A binder for this site on the YcgL domain-containing protein AHAT_33570, from Alteromonadaceae, faces mixed chemistry. Strands rich in nonpolar side chains lie beside a charged loop and a partly acidic helix, and any polar group that gets buried needs a partner to replace its water.

Target sequence: MFCAVYKSLKKQQTYLYIEKKDDFSPVPASLLELMGAKELVMLVPKRPTKDFASVEINTLEAAFKEQGYYLQLPPPPENYLKQHLAAQAKAKND

Starting antibody Fv: VH: QVQLVQSGAEVKKPGSSVKVSCKASGYTFKFHFMEWVRQAPGQGLEWMGIIVILLRYTDYNQRFKGRVTITADESTSTAYMELSSLRSEDTAVYYCARSNSRIAFALDLWGQGTLVTVSS VL: DIVMTQTPLSLSVTPGQPASISCRSSQSLLDDDGDTHLHWYLQKPGQSPQLLIYEVSNRASGVPDRFSGSGSGTDFTLKISRVEAEDVGVYYCMQRLFGPLTFGQGTKLEIK

Modelled complex:
Amino acid sequence: MFCAVYKSLKKQQTYLYIEKKDDFSPVPASLLELMGAKELVMLVPKRPTKDFASVEINTLEAAFKEQGYYLQLPPPPENYLKQHLAAQAKAKND
Amino acid sequence: QVQLVQSGAEVKKPGSSVKVSCKASGYTFKFHFMEWVRQAPGQGLEWMGIIVILLRYTDYNQRFKGRVTITADESTSTAYMELSSLRSEDTAVYYCARSNSRIAFALDLWGQGTLVTVSS
Amino acid sequence: DIVMTQTPLSLSVTPGQPASISCRSSQSLLDDDGDTHLHWYLQKPGQSPQLLIYEVSNRASGVPDRFSGSGSGTDFTLKISRVEAEDVGVYYCMQRLFGPLTFGQGTKLEIK
């Protein structure tokens, strides 16, 4: 098993990824309190072949190495996100 | 109602491509995997590939040598399988099937199948 | 590729009698977490395959308890304690540990 994905029932669009099902020991207690009740929504197996990686998988692997979990928060409101991405694109081109 | 509904049968010429759709309903599309399996007439089952929708990851059976592409559209809860450079031996029924991580990634829901006939 | 070998390939059974189907994999299907990645499917005539047994021995929802699975490592068995007319079809084992994922050749079950 590669990871287990939990949805927060308290915070909308918030997902916690951990390497072992039901093993929250790497996760800070304050973060678990913030999330409140959790629902297991998906288990992700180890890949049957190793020839393809995604940005999402690479991000998870890095987080697991660094801290043992990955927290996915909802994106900011769409208008703000569009403005932020546009500003970043301008800064890169300048 | 939990179901997978596939697009209709197709007749294709060798060298062309086919794209089969698979519409999911009755469950959260992105929290499951979608796999594609084909069955040539009178033959067994052959795994083609998988998409892990939430992680935007695909994996393919190398027997198809890059001829297969699996995609998904979350807004319509629809998965697609495209097979290119068709040959007569690609004549088969093509199934989509949901892989359910809560029951050991078993294929617990199957589409009705789509017959693709490749003939001159 | 992992080869999945089913025996017999065809089976004719009198209603009410037991049936047994063997599946052998070319490599162990036990992973490093202790899970065994062997599943069974039934394809009834003119239908799509349906999940029957997952992870060796667990019956899928709605599957009668006359179906049971057993085995470990490379050798697996599907048993039907009392065959009924609705059990007619082709039974497939499938491994899910090594890519590409592979099925056995199928075992056709018929009623005498």
């Amino acid at each position: 098993m590669f990871c287990a994905v939990y949805k927060s029932l308290k915070k909308q669009q918030t997902y916690l990824y951990i390497e072992k099902k039901d093993d929250f020991s790497p996760v800070p207690a304050s973060l678990l309190e913030l999330m409140g009740a959790k629902e297991l929504v998906m288990l992700v197996p180890k890949r049957p072949t190793k020839d393809f990686a995604s940005v999402e998988i690479n991000t998870l692997e890095a987080a697991f190495k660094e801290q043992g979990y990955y927290l996915q928060l909802p994106p900011p409101p769409e208008n703000y996100l569009k403005q932020h991405l546009a500003a970043q694109a301008k800064a890169k081109n300048d | 109602q939990v179901q997978l509904v596939q697009s209709g049968a197709e007749v294709k010429k060798p060298g062309s491509s086919v794209k089969v759709s698979c519409k999911a309903s009755g469950y959260t599309f992105k929290f499951h995997f979608m796999e594609w399996v084909r069955q040539a007439p009178g033959q067994g089952l052959e795994w083609m590939g998988i998409i892990v929708i939430l992680l935007r990851y695909t994996d393919y059976n190398q027997r198809f040598k890059g001829r297969v592409t699996i995609t998904a559209d979350e807004s319509t809860s629809t998965a697609y399988m495209e097979l290119s450079s068709l040959r007569s031996e690609d004549t088969a029924v093509y199934y989509c099937a949901r892989s359910n991580s809560r029951i050991a990634f078993a294929l617990d829901l199957w589409g009705q199948g789509t017959l693709v006939t490749v003939s001159s | 590729d992992i080869v999945m070998t089913q025996t017999p390939l065809s089976l004719s059974v009198t209603p009410g009698q037991p049936a047994s189907i063997s599946c052998r994999s070319s490599q162990s299907l036990l992973d490093d977490d202790g899970d065994t990645h062997l599943h069974w499917y039934l394809q009834k005539p003119g239908q799509s395959p349906q999940l029957l047994i997952y992870e060796v021995s667990n019956r899928a929802s709605g599957v009668p308890d006359r179906f049971s699975g057993s085995g470990s490592g490379t050798d697996f068995t599907l048993k039907i304690s009392r065959v009924e007319a609705e059990d007619v079809g082709v039974y497939y084992c499938m491994q899910r540990l090594f890519g590409p994922l592979t099925f056995g050749q199928g075992t056709k079950l018929e009623i005498k």

All structures and binding effects here are predictions, not measurements, and may be mistaken. H: and L: mark the antibody's heavy and light chains, each numbered sequentially, and unprefixed residues are the target's. Each step applies one or more swaps to the incumbent, the best design so far.

What does H:p.Ser101Val do in CDR-H3? The modelled interaction gets weaker. The serine rests against Leu43 and hydrogen-bonds to its backbone, whereas the valine variant cannot be placed reliably. Valine is branched and has no hydroxyl, so crowding or the missing bond may be responsible. The starting design stays.

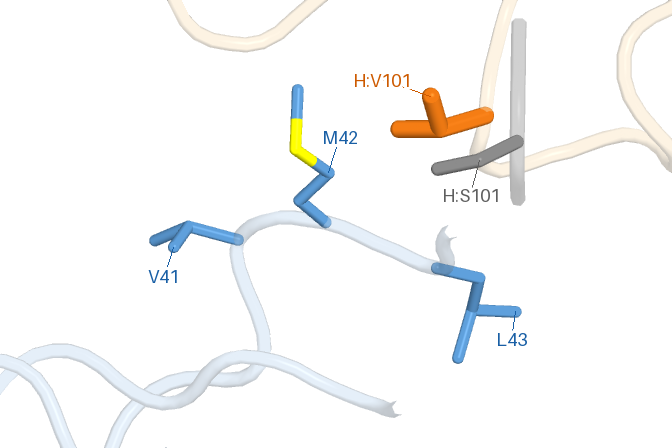
H:p.Ser101Val near Val41, Met42 and Leu43, with the old side chain gray, the new one orange and target residues blue. Only one of the repeated predictions is pictured each time, with dashes for its possible hydrogen bonds; the discussion ignores those that don't recur across predictions.

How does H:p.Arg56Tyr/L:p.Asp32Lys fare? It weakens the modelled interaction and is dropped. H:Arg56 in CDR-H2 forms a salt bridge with Glu56, while L:Asp32 in CDR-L1 grazes Lys46. The variant has no dependable pose. Both swaps remove a complementary charge, and either could matter.

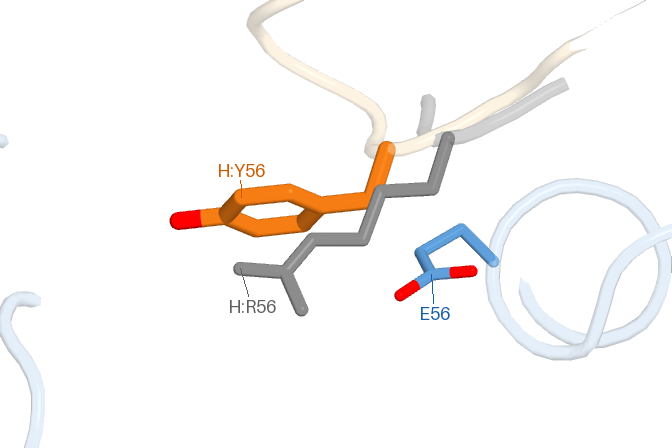
H:p.Arg56Tyr beside Glu56.

What follows from H:p.Phe31Ile/H:p.Phe33Pro in CDR-H1? A weaker modelled interaction, so both phenylalanines stay. H:Phe31 lies against Tyr15 and Val41, and H:Phe33 covers Met42 and Pro45. Smaller residues probably cover less of this nonpolar surface, and proline may distort the backbone, but the new arrangement is uncertain.

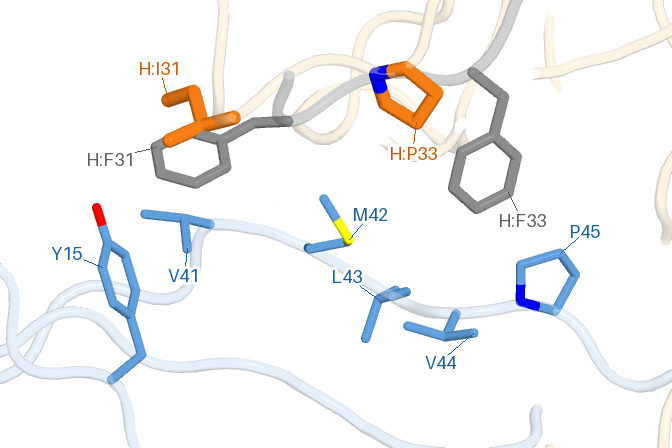
H:p.Phe31Ile/H:p.Phe33Pro with Tyr15, Val41, Met42 and Pro45.

What is the effect of H:p.Val52Ile in CDR-H2? The modelled interaction gets stronger, and this variant becomes the incumbent. Valine makes no lasting contact, while isoleucine just reaches Val44. Nearby, H:Leu54 gains Tyr17 and H:Leu55 loses Leu60. The extra carbon may help the loop settle against the strands.

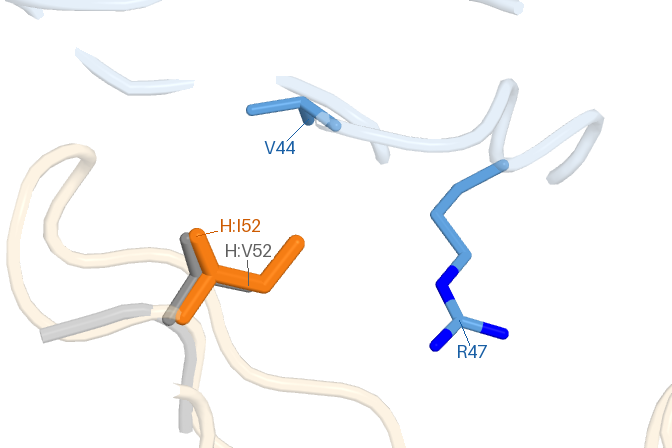
H:p.Val52Ile with Val44 and Arg47.

How does H:p.Phe31Ile/H:p.Arg56Lys compare? The modelled interaction gets much weaker, and the incumbent holds. No trustworthy pose shows what replaces the ring's packing against Tyr15 and Val41 or arginine's bridge to Glu56. Lysine keeps the charge but offers different hydrogen-bond geometry, and the cost cannot be divided between the swaps.

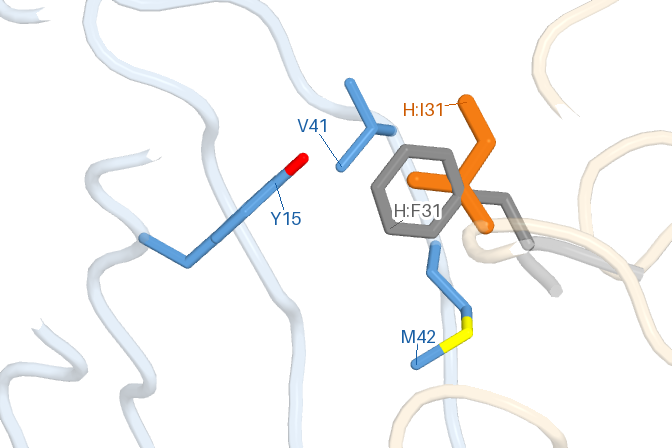
H:p.Phe31Ile with Tyr15, Val41 and Met42.

What happens with H:p.Arg56Met? The modelled interaction weakens, so arginine stays. Methionine is long but neutral, and it loses both the salt bridge and the packing with Glu56. The binder shifts, parting H:Leu54 from Tyr17 and H:Leu55 from Ser54 and Ile57. The charge pair therefore seems to help position CDR-H2.

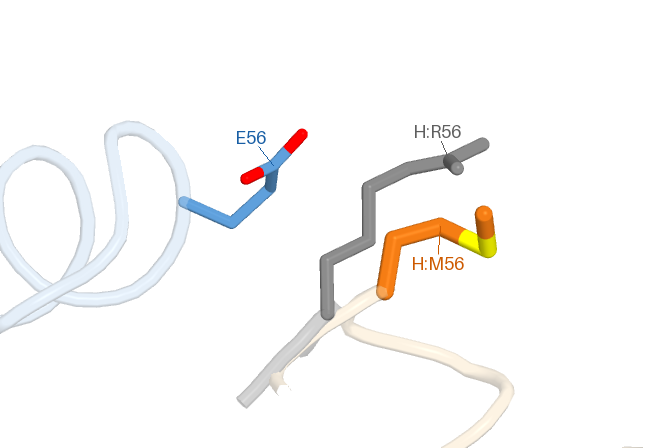
H:p.Arg56Met beside Glu56.

Where does H:p.Tyr57Val, in the same loop, lead? To a weaker modelled interaction, and it is set aside. Tyrosine hydrogen-bonds to Thr49 and lies against Asp51, Phe52 and Ile57, while valine keeps only Phe52. The pose moves, H:Leu54 and H:Leu55 lose packing, and H:Lys30 gains a bond to Tyr15. Valine is probably too short to span this patch.

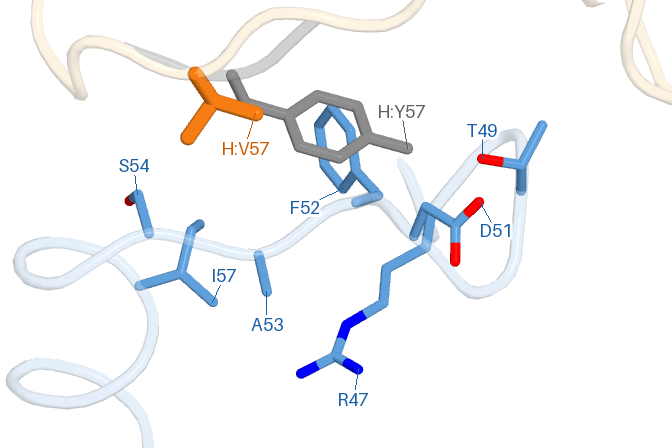
H:p.Tyr57Val with Thr49, Asp51, Phe52 and Ile57.

What comes of H:p.Phe33Asp/H:p.Arg102Glu? The modelled interaction becomes far weaker, and neither swap is kept. In a shifted pose, aspartate only brushes Met42 and Pro45, which phenylalanine covers, and glutamate loses arginine's faint contact with Leu40. Placing carboxylates near nonpolar surface is plausibly costly, though their separate effects are unknown.

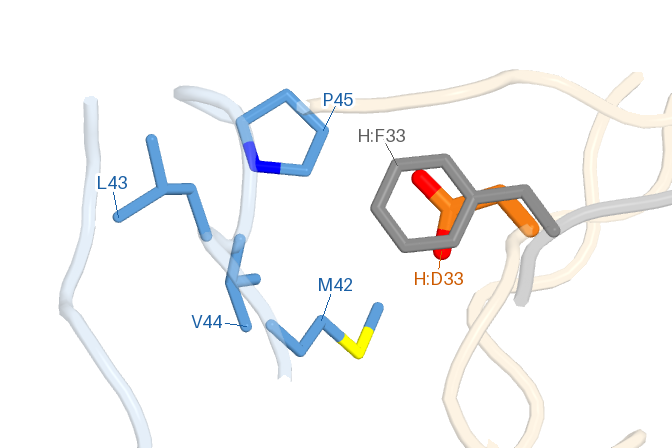
H:p.Phe33Asp with the stretch from Met42 to Pro45.

How does the design respond to H:p.Phe31Leu? Its modelled interaction gets weaker, so phenylalanine remains. Leucine still meets Tyr15 and Val41, but H:Leu54 loses Tyr17. The direct contacts do not explain the difference, although a flat ring may fit here better than a branched chain.

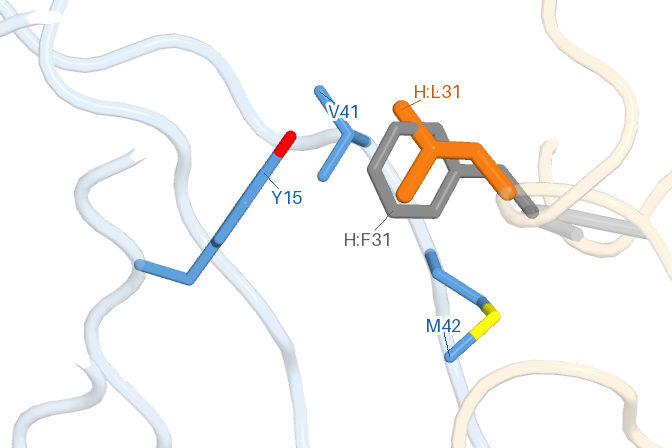
H:p.Phe31Leu with Tyr15, Val41 and Met42.

What does H:p.Ile50Asp/L:p.Arg96Ser do? It makes the modelled interaction much stronger, and both swaps enter the incumbent. Neither old residue has a steady target contact. Now H:Asp50 in CDR-H2 grazes Arg47, and the backbone of L:Ser96 in CDR-L3 hydrogen-bonds to it. H:Tyr57 also gains Pro48 and Lys50, and H:Leu55 gains Glu56. Less positive surroundings may suit Arg47, but neither swap can take sole credit.

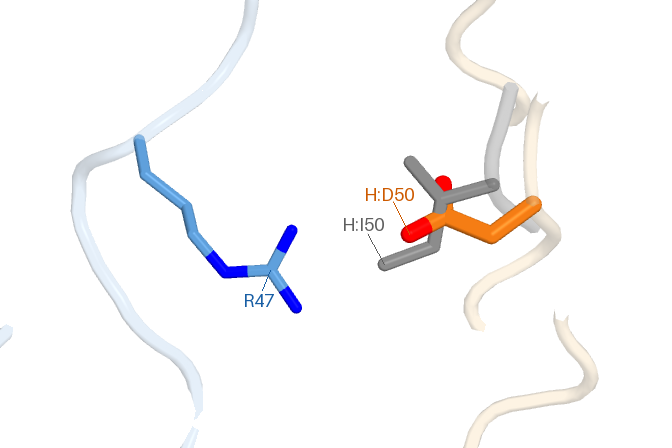
H:p.Ile50Asp beside Arg47.

What is the result of H:p.Tyr57Phe? A far weaker modelled interaction, which leaves tyrosine in place. Phenylalanine retains Lys50 and Ile57 but loses the hydrogen bond to the Asp51 backbone, along with packing against Pro48, Phe52 and Ala53. H:Asp59 also lets go of Thr49. The hydroxyl appears to help seat the ring along the target's loop.

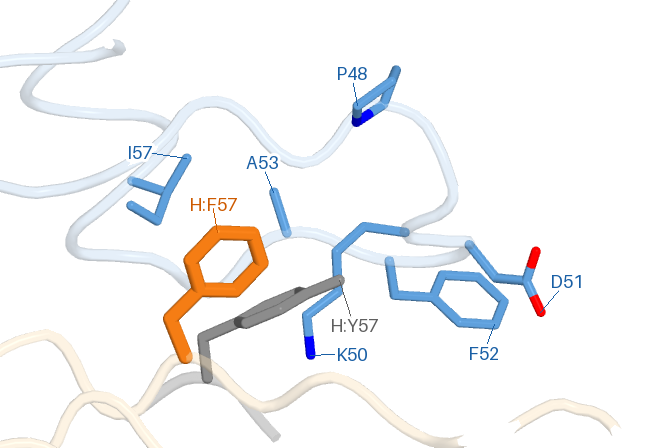
H:p.Tyr57Phe with Pro48, Lys50, Asp51, Phe52 and Ile57.

How does L:p.Ser96Gln turn out? The modelled interaction weakens sharply, and serine stays. The backbone bond to Arg47 disappears, and glutamine finds no stable partner on the target. H:Asp59 pairs with Arg47 and loses its bond to the Thr49 backbone, while H:Tyr57 trades Pro48 and Lys50 for Asp51. The longer side chain may disturb how this loop sits.

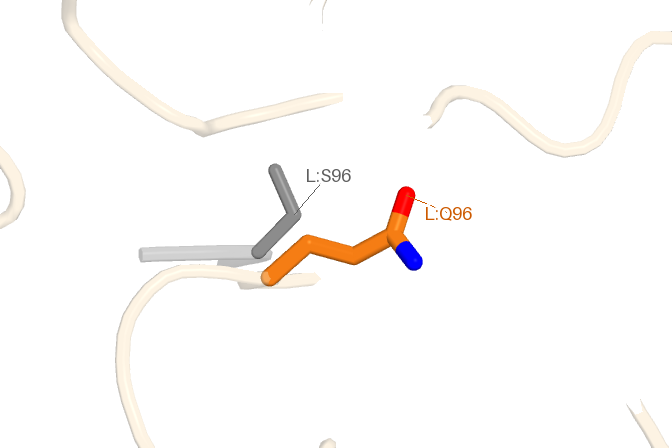
L:p.Ser96Gln, with no target residue close enough to draw.

What about H:p.Asp59Arg in CDR-H2? This step makes the modelled interaction much weaker and is discarded. Aspartate contacts Pro48 and hydrogen-bonds to both the side chain and backbone of Thr49, whereas arginine merely skims Pro45. H:Tyr57 also loses Lys50 and its Asp51 bond. Despite contacts gained elsewhere, a long cation seems ill suited to a loop carrying Arg47 and Lys50.

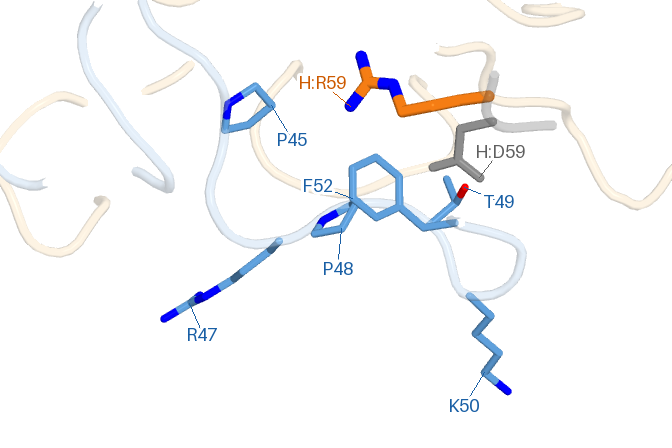
H:p.Asp59Arg with Pro45, Arg47, Pro48, Thr49 and Lys50.

Where does H:p.Phe33Ser/H:p.Asp50Tyr take the design? The modelled interaction grows stronger, giving a new incumbent. Serine keeps only slight contact with Met42 and Pro45, but tyrosine presses against Arg47, which aspartate only grazes. H:Ile52 gains packing with Val44 and Pro45, and H:Leu55 gains Phe2, while H:Leu54 loses Met42 and H:Tyr57 loses Pro48 and its Asp51 bond. Aromatic rings pair well with arginine, and serine may make room, though the swaps are judged only together.

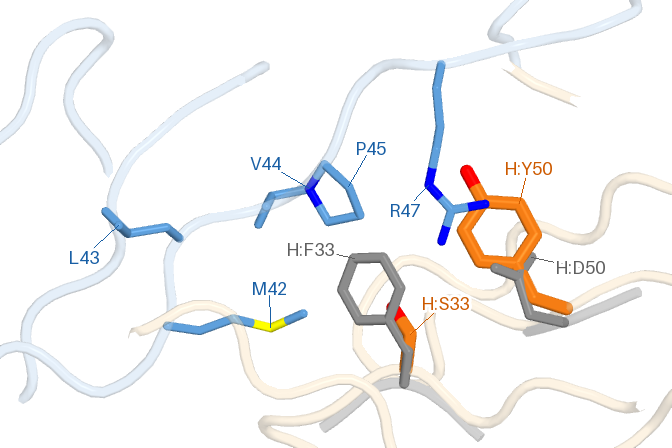
H:p.Phe33Ser/H:p.Asp50Tyr with Met42, Val44, Pro45 and Arg47.

What does H:p.Ser101Leu/H:p.Phe105Trp do in CDR-H3? The modelled interaction gets far weaker, and the incumbent stands. Leucine touches Met42 and Leu43 but lacks serine's bond to the Leu43 backbone. Tryptophan keeps phenylalanine's contacts with Leu43 and Pro45, adds Met1 and bonds to that backbone itself. H:Leu55 loses Leu60, yet the contacts do not explain so large a drop. Excess bulk is one possibility.

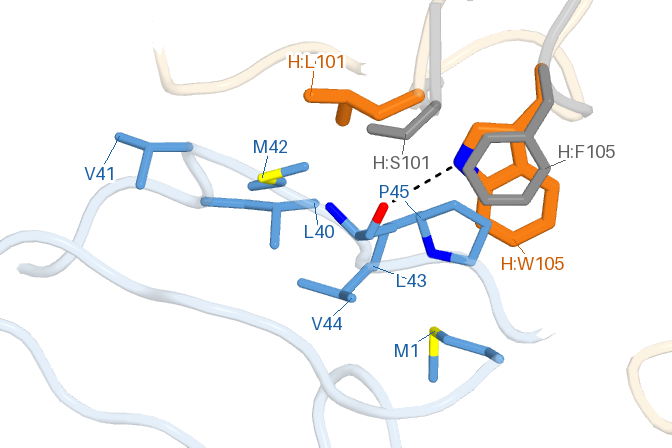
H:p.Ser101Leu/H:p.Phe105Trp with Met1, Met42, Leu43 and Pro45.

How does H:p.Ser33Arg fare? It greatly weakens the modelled interaction, so serine is retained. Serine brushes Met42 and Pro45, and arginine only Met42. Arg47 loses its salt bridge with H:Glu35 and its packing with H:Tyr50, and H:Ile52 leaves Val44. A large positive residue here probably displaces Arg47.

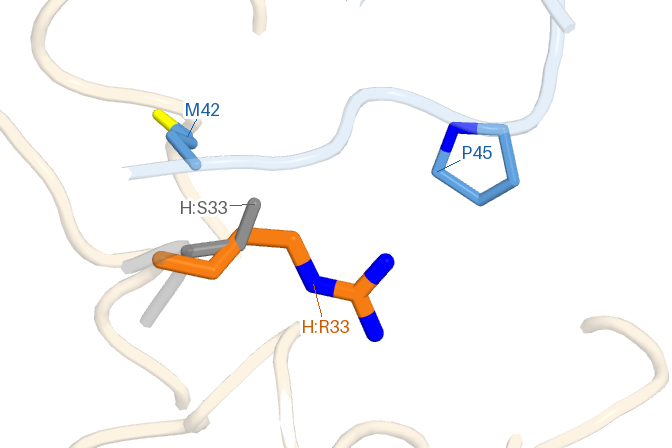
H:p.Ser33Arg with Met42 and Pro45.

What follows from H:p.Tyr50Ile/L:p.Gly99Ile? The modelled interaction becomes much weaker, and both swaps are dropped. H:Ile50 hardly reaches Arg47, while L:Ile99 in CDR-L3 presses against it where glycine only skirts Arg47 and Thr49. The H:Glu35 salt bridge goes, as does some packing by H:Ile52 and H:Leu55. Losing the ring, crowding Arg47, or both could be the cause.

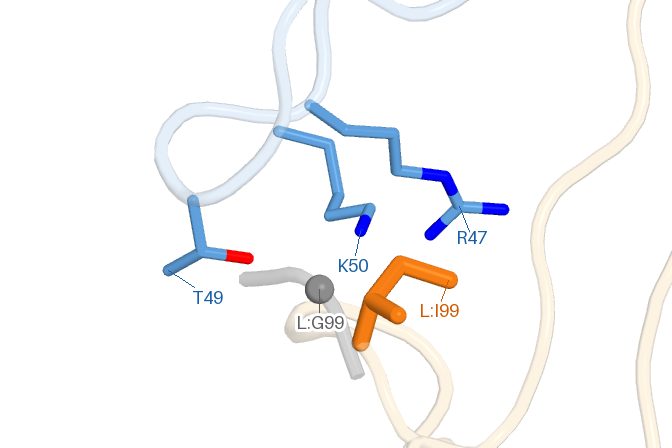
L:p.Gly99Ile with Arg47, Thr49 and Lys50.

What is the effect of L:p.Leu97Gln in CDR-L3? The modelled interaction is essentially unchanged, and the incumbent keeps leucine. Both residues make only glancing contact with Arg47, which suggests that this side chain contributes little.

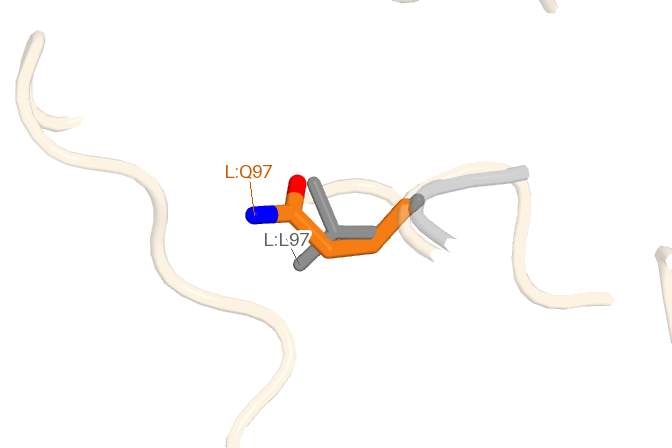
L:p.Leu97Gln, with no target residue close enough to draw.

The best design overall carries H:p.Phe33Ser/H:p.Ile50Tyr/H:p.Val52Ile/L:p.Arg96Ser, and its modelled interaction is much stronger than that of the start.

Its sequence: VH: QVQLVQSGAEVKKPGSSVKVSCKASGYTFKFHSMEWVRQAPGQGLEWMGYIIILLRYTDYNQRFKGRVTITADESTSTAYMELSSLRSEDTAVYYCARSNSRIAFALDLWGQGTLVTVSS VL: DIVMTQTPLSLSVTPGQPASISCRSSQSLLDDDGDTHLHWYLQKPGQSPQLLIYEVSNRASGVPDRFSGSGSGTDFTLKISRVEAEDVGVYYCMQSLFGPLTFGQGTKLEIK

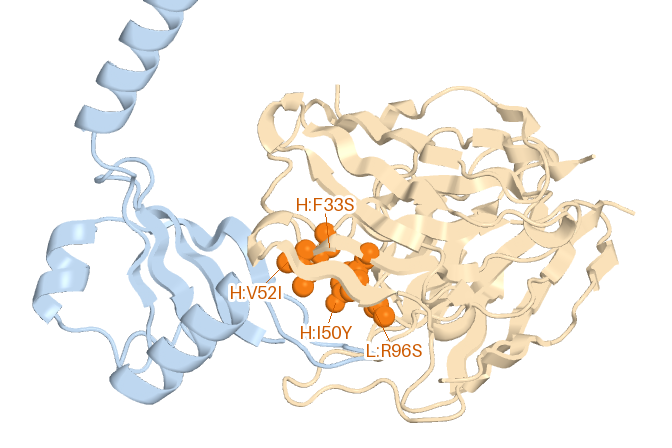
The whole final complex, with the target pale blue, the binder pale orange and side chains that differ from the start as orange spheres.

The predictions favor a binder that accommodates Arg47 with an acid at H:Glu35, a ring at H:Tyr50 and nonpolar support from L:Leu101, alongside small residues at H:Ser33 and L:Ser96. Along the rest of that loop, they favor H:Asp59 for hydrogen bonds to Thr49, and H:Tyr57 with both its ring and its hydroxyl. At the helix, H:Arg56 supplies a positive partner for Glu56, and H:Leu55 covers Ile57 and Leu60.

Over the strands, the preferred residues are aromatic at H:Phe31 and H:Phe105 and aliphatic at H:Ile52 and H:Leu54, with the small H:Ser101 bonding to the Leu43 backbone and H:Arg102 to that of Leu40. The predictions argue against adding positive charge near Arg47, enlarging H:Ser101 or L:Ser96, neutralizing H:Arg56, or trimming H:Phe31 or H:Tyr57.